The binder covered a patch of an HD domain protein from Eubacterium formed mainly by two stretches of chain, each running from a helix into a loop. One offered glutamates and an arginine beside an isoleucine and a phenylalanine, and the other presented a tyrosine near several polar side chains. Every structure and outcome here was computed, and none was measured.

Target sequence: MTRYNRILKNSQYSKYMSDLAKKEEERIFCIHDIEHCLDVARISYILALENDIKIDKDIVYGAALLHDIGRAISVENHEIESVKTAREILKKCEYTENEINLICNAIESHREKSSELKDLSDILAVADKISRQCYSCKAVDQCYWSDSKKNMEIEY

Starting binder, a 70-residue minibinder: QYHRTLTREEMKELAMPAMRRAKQEPSLDAQLRVFDEEMARVARMLPPESLPLHARVAKTSAEQIREAHQ

Structure prediction before any mutation:
Amino acid sequence: MTRYNRILKNSQYSKYMSDLAKKEEERIFCIHDIEHCLDVARISYILALENDIKIDKDIVYGAALLHDIGRAISVENHEIESVKTAREILKKCEYTENEINLICNAIESHREKSSELKDLSDILAVADKISRQCYSCKAVDQCYWSDSKKNMEIEY
Amino acid sequence: QYHRTLTREEMKELAMPAMRRAKQEPSLDAQLRVFDEEMARVARMLPPESLPLHARVAKTSAEQIREAHQ
Repeated sequence: MTRYNRILKNSQYSKYMSDLAKKEEERIFCIHDIEHCLDVARISYILALENDIKIDKDIVYGAALLHDIGRAISVENHEIESVKTAREILKKCEYTENEINLICNAIESHREKSSELKDLSDILAVADKISRQCYSCKAVDQCYWSDSKKNMEIEY
Repeated sequence: QYHRTLTREEMKELAMPAMRRAKQEPSLDAQLRVFDEEMARVARMLPPESLPLHARVAKTSAEQIREAHQ
């Protein structure tokens, strides 16, 4: 079993994602759920391959699966809460300490703006934004993203 | 006037016009003020048992407005 599938089957992860789903029930657009995490994972890995960033798939998928988990605790501080929880889960899923530090640093900083695709944090930030299928979103007219920010074309 | 408890989806549908109206405003502060005013108008038409759900949807929608401004 791959290490990111160990995350998916981890009981702590399942509980936090269930709690997140309950908190997200009242959101009108841009839901944070497992489908979002998987879109981010796939797009992140494609970006890494396209940009010759050599990073293990287990690390990319681990970061994507865990990046929003702290929203189950606090929306405003979700990066910090995600890092705390991610360390516990990753340790149980046989990630090395160096891999855990890499993933957690990327999760903590992925909301910082960057003009380049250099590392996992940049990849995660870009993938998180472009994963949103605004061209098929039923709430696009209520969405407060600017027209230039909305993803109205398929890229990935 | 509503005579029965609304579902979560029905409440979200009532919030959508409020979000569209508020979106016309040029600043975050104006958008939040107009959104709050529109949702207060909605609340006055609701039975008391729907007010907790209204408050949650209004709070979540305001958070989404703020998130979009980053």

The binder's first and third helices made most of the contacts, meeting the target's E25 to F29 and D141 to Y144. Each step swapped one or two binder residues in the parent, meaning the best design up to that point.

## Step 1: A15->D and K23->F

Both swaps fell in the first helix. A15 only grazed the target's I28, while K23 hydrogen-bonded to the target's backbone at D141 and C143 and lay against its Y144. The pair was expected to weaken binding and was dropped. The variant could not be placed reliably on the target. Phenylalanine cannot supply lysine's side-chain hydrogen bonds, and aspartate is a poor neighbour for isoleucine, so either might have contributed.

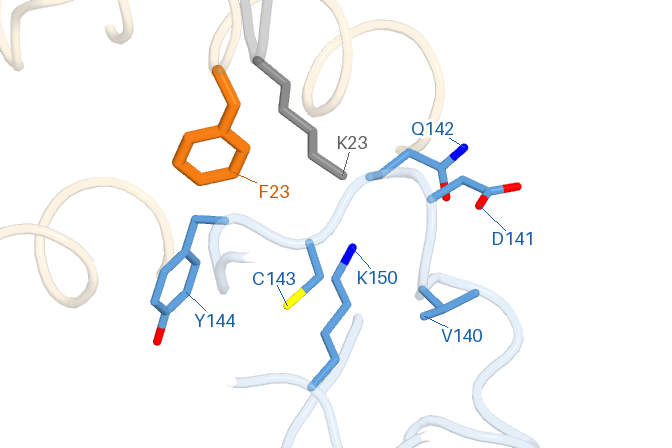
K23->F, with the old side chain in gray, the new one in orange and the target's residues, including D141, C143 and Y144, in blue. The close-ups each come from a single predicted structure, whose polar contacts are dashed; the discussion ignores those that don't recur across predictions.

## Step 2: Q64->L

Q64, in the third helix, rested against the target's R27 and F29 and hydrogen-bonded to its backbone at I28 and F29. Introduced into this binder, Q64->L was a predicted improvement for binding and entered the parent. Leucine gave up those bonds but still met R27 and F29, probably suiting the aromatic ring and the arginine's hydrocarbon stem. The binder's L53 and T60 also gained contacts with the target's E26, although its K12 lost a bond to the target's R27.

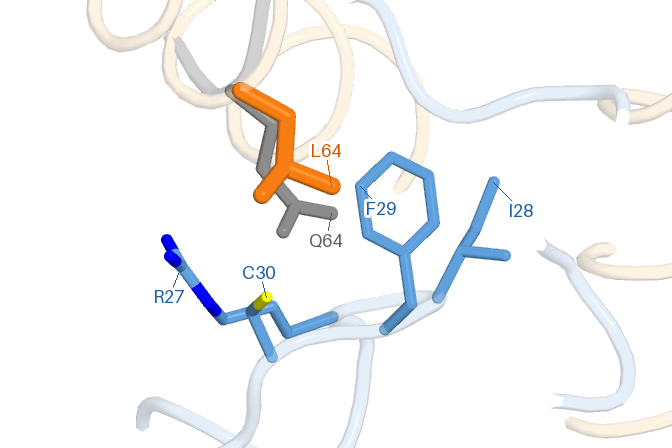
Q64->L beside the target's R27, I28 and F29.

## Step 3: A15->L

This swap enlarged the alanine that skimmed the target's I28. Against the target, the A15->L form was predicted to perform worse than the parent, which stayed. Leucine found no lasting partner, and the binder's L53 left the target's E26, although K12 gained contacts. The extra bulk may have shifted the fit without adding useful packing.

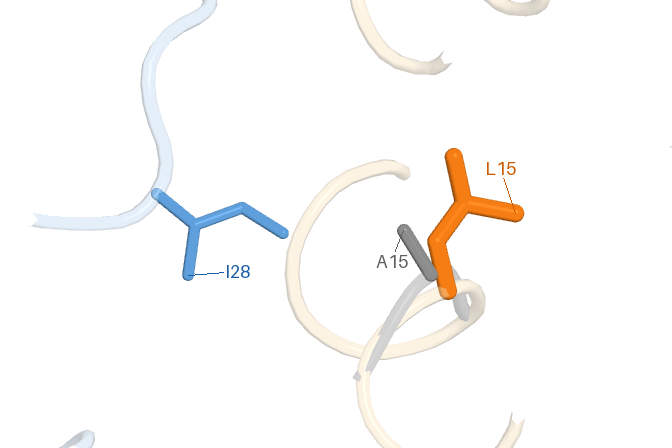
A15->L near the target's I28.

## Step 4: A22->D and I65->L

A22 in the first helix brushed the target's Y144, and I65 in the third sat against it. Together the swaps were expected to weaken binding greatly, so neither was kept. No dependable binding arrangement emerged. A new charge or a differently branched side chain could have disturbed the tyrosine's surroundings.

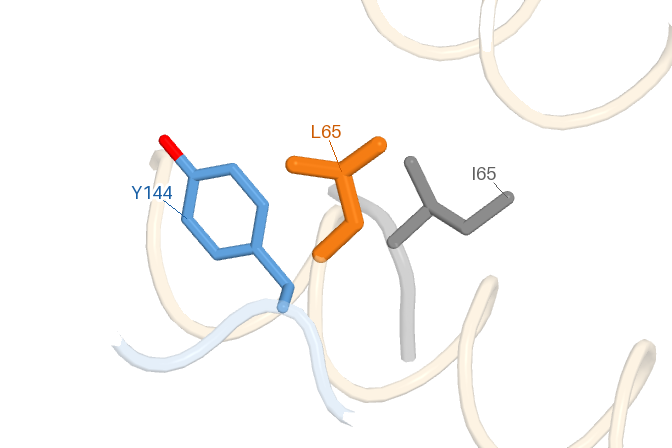
I65->L next to the target's Y144.

## Step 5: S61->A

S61, in the third helix, made only glancing contact with the target's I28. In this binder, S61->A was a computed gain for binding and was carried forward. Alanine touched I28 just as lightly, but the binder's K12 now leaned on that residue. Alanine favors helices and has no hydroxyl to satisfy near a nonpolar side chain, and either property may have helped.

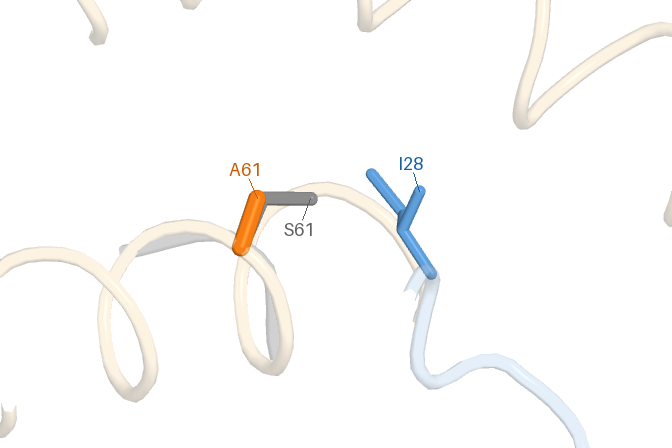
S61->A near the target's I28.

## Step 6: A22->S and E67->Q

A22 lay at the edge of the target's Y144, and E67, in the third helix, formed salt bridges with the target's R27 and R71. The doubly swapped form was predicted to perform far worse than the parent and was discarded. Its position on the target was uncertain. Removing the charge that paired with the arginines was a plausible cause, though the serine could also have mattered.

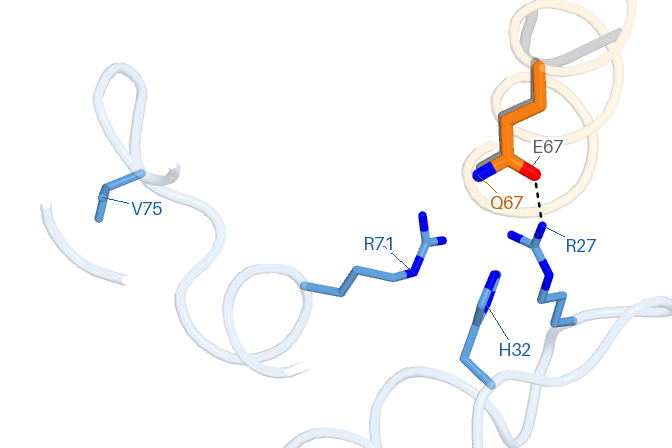
E67->Q with the target's R27, R71 and V75.

## Step 7: V57->R

V57, in the third helix, lay against the target's E26. V57->R was expected to weaken binding sharply, and valine stayed. The prediction gave no trustworthy placement, so contacts could not explain the loss. Arginine might seem a natural partner for glutamate, but the binder's R8 and R56 already paired with E26, and another long, positive side chain may have crowded them.

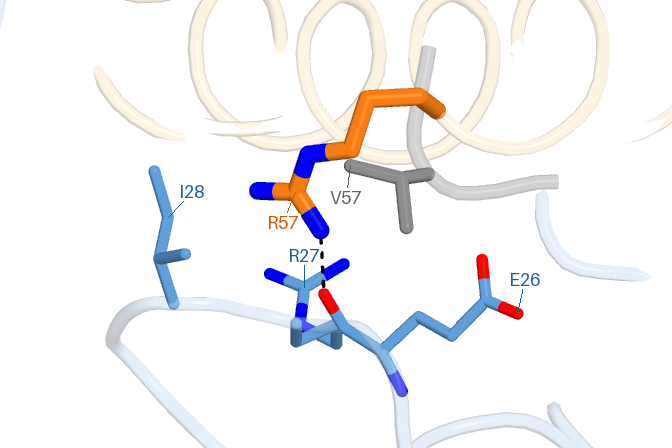
V57->R beside the target's E26, R27 and I28.

## Step 8: K23->A and A68->H

K23 bonded to the target's backbone at D141 and C143, while A68, late in the third helix, touched the target's Y144 and W145. Introduced together, the swaps were a large predicted setback and were rejected. Histidine additionally reached the target's F29, C30 and C143, but alanine at 23 kept only its packing against Y144. The wider contact evidently did not make up for what the pair cost, which perhaps lay in the lysine's missing bonds.

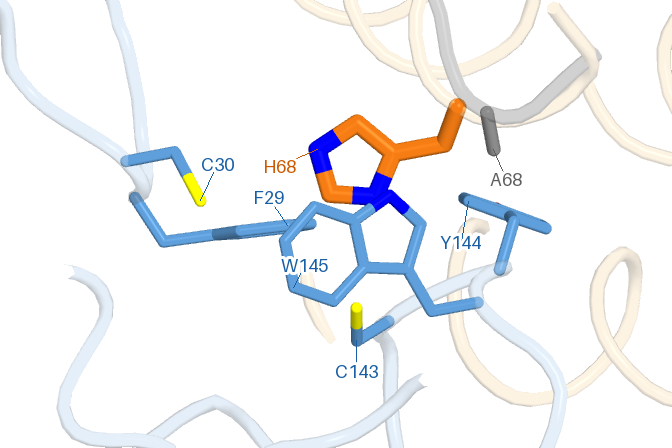
A68->H among the target's F29, C30, C143, Y144 and W145.

## Step 9: E67->Y

Here the glutamate that bridged the target's R27 and R71 was swapped alone. Against the target, the E67->Y form fared far worse than the parent in the prediction and was set aside. It settled into no reliable position. As with glutamine in step 6, the negative charge was gone, which suggested that the arginines needed an acidic partner.

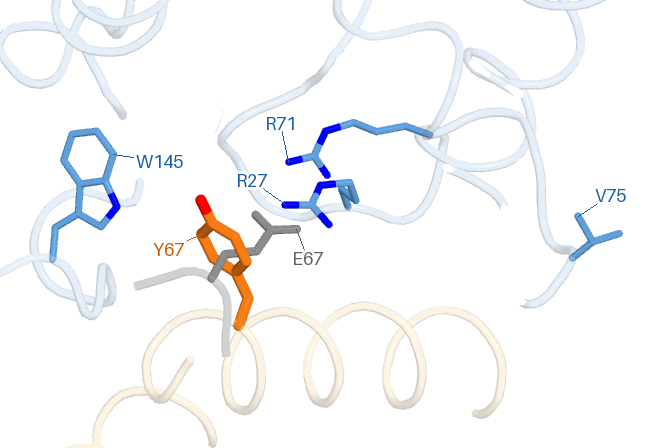
E67->Y with the target's R27, R71, V75 and W145.

## Step 10: M16->Y

M16, in the first helix, rested on the target's Q142. M16->Y was expected to weaken binding substantially and was not kept. Tyrosine touched the target's I28 as well as Q142, and new hydrogen bonds appeared nearby. However, the binder's M19 lost its contact with Q142 and its backbone bond to the target's Y144, and the binder's R20 left the target's D141. The rigid ring probably displaced neighbours that flexible methionine had accommodated.

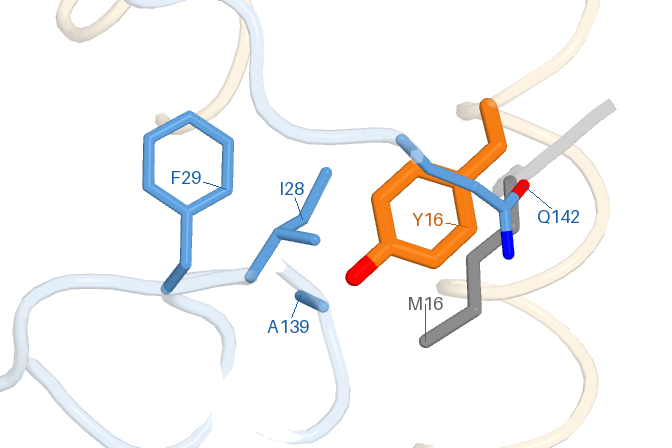
M16->Y with the target's I28, F29, A139 and Q142.

## Step 11: M11->L and T60->S

M11, in the first helix, had no consistent target contact. T60, in the third, touched the target's E26 and R27 and hydrogen-bonded to the backbone of E26. In this binder, the pair was a predicted improvement, and both swaps joined the parent. L11 likewise stayed clear of the target, while S60 bonded to the backbone of both E26 and R27. The smaller side chain may have fitted the loop more easily, but leucine could equally have helped the binder's own fold.

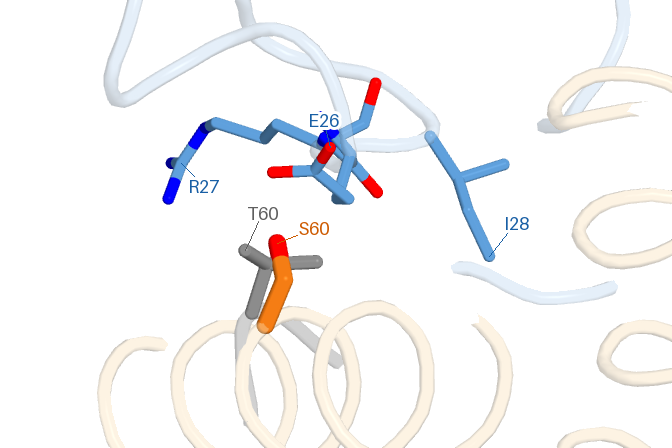
T60->S beside the target's E26, R27 and I28.

## Step 12: K23->A

This step isolated the lysine swap from step 8. K23 bonded to the target's backbone at D141 and C143 and touched its Y144, despite lying near the like-charged target residue K150. The K23->A form was predicted to perform far worse than the parent, so lysine remained. Alanine kept the packing and the bond from its own backbone to Y144, but lost the bonds to D141 and C143. Those apparently mattered more than any relief from repulsion.

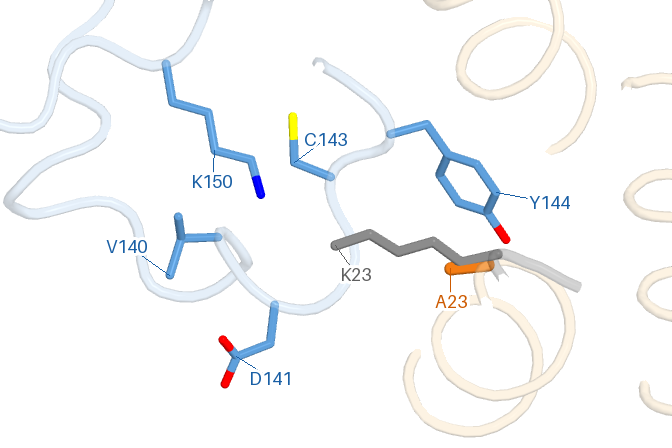
K23->A with the target's D141, C143, Y144 and K150.

## Step 13: A15->R

The alanine at the fringe of the target's I28 now became arginine. A15->R was expected to weaken binding severely and was abandoned. No convincing complex was obtained. Acidic, nonpolar and basic replacements had all appeared in poorer designs, the first with a second swap, so limited room seemed the simplest explanation.

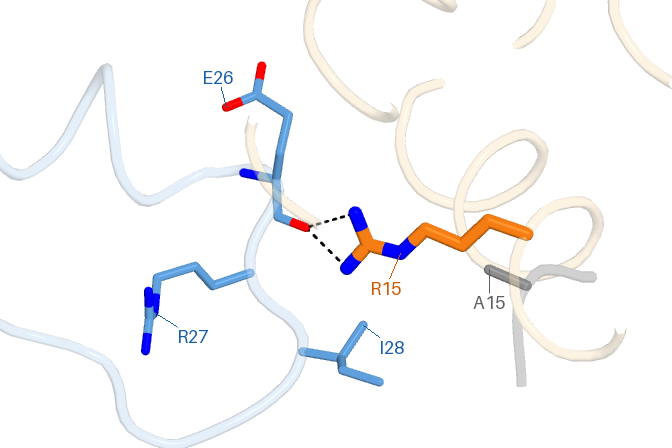
A15->R near the target's E26, R27 and I28.

## Step 14: M19->N

M19, in the first helix, touched the target's F29, Q142 and Y144, and its backbone bonded to Y144. Introduced into this binder, M19->N was a major computed setback and was left out. Asparagine added a hydrogen bond to Y144 but no longer reached F29, and the binder's K23 lost its backbone bond to Y144. A long, nonpolar side chain spanning both target stretches was probably worth more than the new bond.

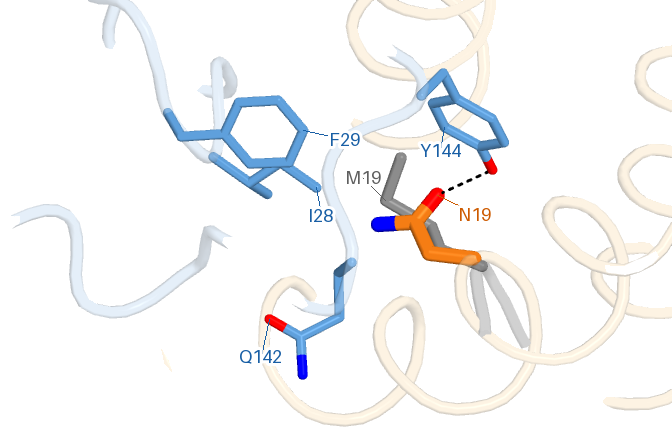
M19->N among the target's I28, F29, Q142 and Y144.

## Step 15: E63->Q and Q70->Y

E63, in the third helix, lightly touched the target's V75, and Q70, at the chain's end, skimmed the target's R111 and K149. Against the target, this form was predicted to perform better than the parent and replaced it. Q63 made firmer contact with V75, while Y70 only grazed K149. A neutral side chain may have sat more comfortably beside valine, though neither swap was tested alone.

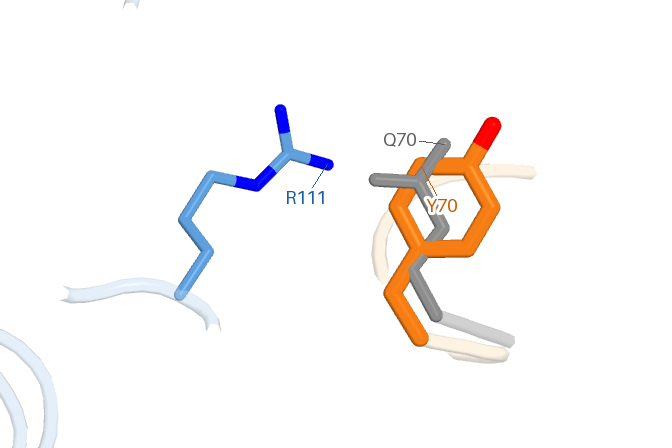
Q70->Y near the target's R111.

## Step 16: L53->F and L64->A

In the third helix, L53 touched the target's E26, and L64 lay against its R27 and F29. The pair was expected to weaken binding markedly, and both leucines stayed. Phenylalanine extended to the target's E25, alanine lost R27, and the binder's R8 lost its salt bridge to E26. Crowding at 53, thinner packing at 64 or both could have been responsible.

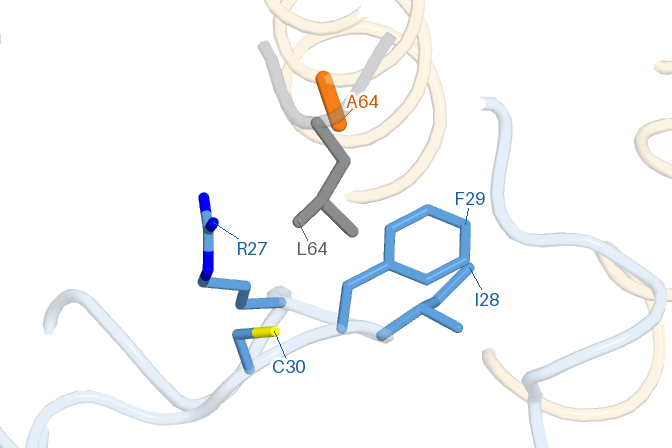
L64->A beside the target's R27, I28 and F29.

## Step 17: R8->L and L64->E

R8, in the first helix, formed salt bridges with the target's E25 and E26, while L64 covered its R27 and F29. Together the swaps were a large predicted setback and were not adopted. L8 scarcely reached the glutamates. E64 bonded to the target's backbone at I28 and F29, as the original glutamine had, but lost the packing against F29. The missing salt bridges and a charge in a partly nonpolar site were both plausible costs.

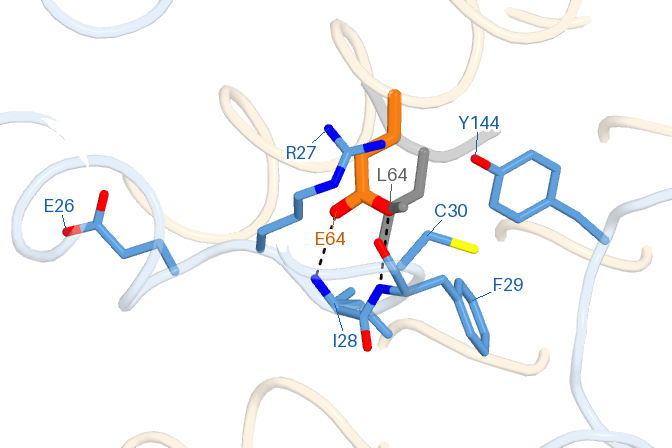
L64->E with the target's R27, I28, F29 and Y144.

## Step 18: K23->R and E67->D

Both swaps preserved charge, at the lysine that bonded to the target's D141 and C143 and the glutamate that bridged its R27 and R71. This form was predicted to perform far worse than the parent, which was retained. R23 reproduced the lysine's contacts, whereas the shorter D67 reached only R27. Reach may therefore have mattered at 67, although a cost from the bulkier arginine could not be excluded.

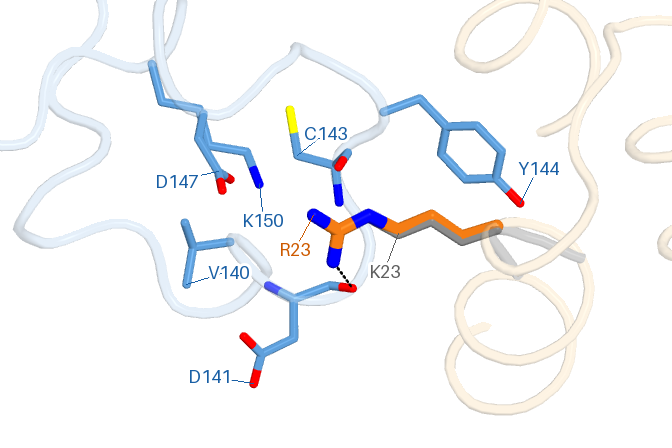
K23->R with the target's D141, C143, Y144 and K150.

## Step 19: K23->N

The lysine bonded to the target's backbone at D141 and C143 became a shorter, neutral residue. K23->N was expected to weaken binding greatly and was rejected. Asparagine still bonded to C143 and touched the target's Y144, but the bonds to D141 and Y144 were gone. As with alanine, the lysine's reach and charged tip seemed to be what was missing.

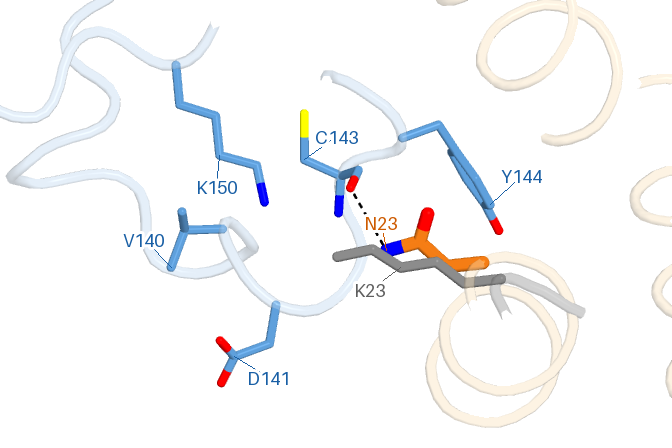
K23->N with the target's D141, C143, Y144 and K150.

## The overall best design

The best design came from step 15 and carried M11->L, T60->S, S61->A, E63->Q, Q64->L and Q70->Y. It was predicted to bind far better than the start, with a confidently modelled interface. In that model, S60 touched the target's E26 without the hydrogen bonds seen in step 11, so those bonds remained a doubtful explanation for that gain.

Final sequence: QYHRTLTREELKELAMPAMRRAKQEPSLDAQLRVFDEEMARVARMLPPESLPLHARVAKSAAQLIREAHY

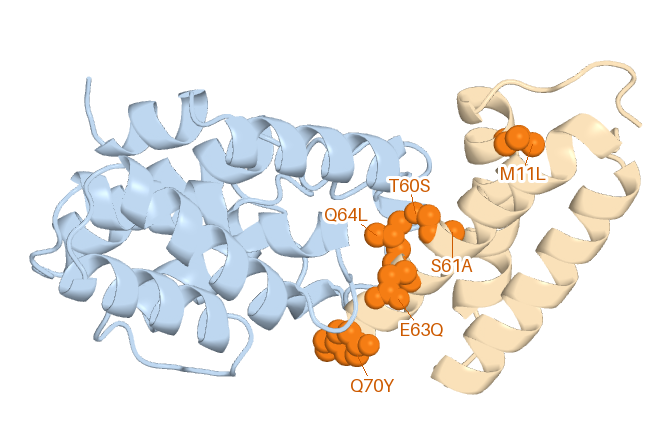
The whole final complex, with the target in pale blue, the binder in pale orange and the side chains that differ from the start as orange spheres.

## What this target wanted from a binder

Around the target's D141 to Y144, the predictions favored lysine at binder position 23 to bond with the backbone, and flexible methionines at 16 and 19. Along the other stretch, they favored leucine at 64 against the target's R27 and F29, valine over arginine at 57, and alanine at 15 and 61 near the target's I28. A full-length glutamate at 67 appeared to suit the target's R27 and R71.

Support was less direct for the binder's R8 facing the target's E25 and E26, for its L53, S60 and Q63, and for A22, I65 and A68 around the target's Y144, because these were changed only in pairs.

The predictions argued against adding bulk at 15, 16 or 57, shortening the side chains at 19 or 23, and removing the charge at 67. They also gave no reason to chase extra contacts for their own sake, since several variants gained hydrogen bonds while disturbing the existing fit and were predicted to bind much less well.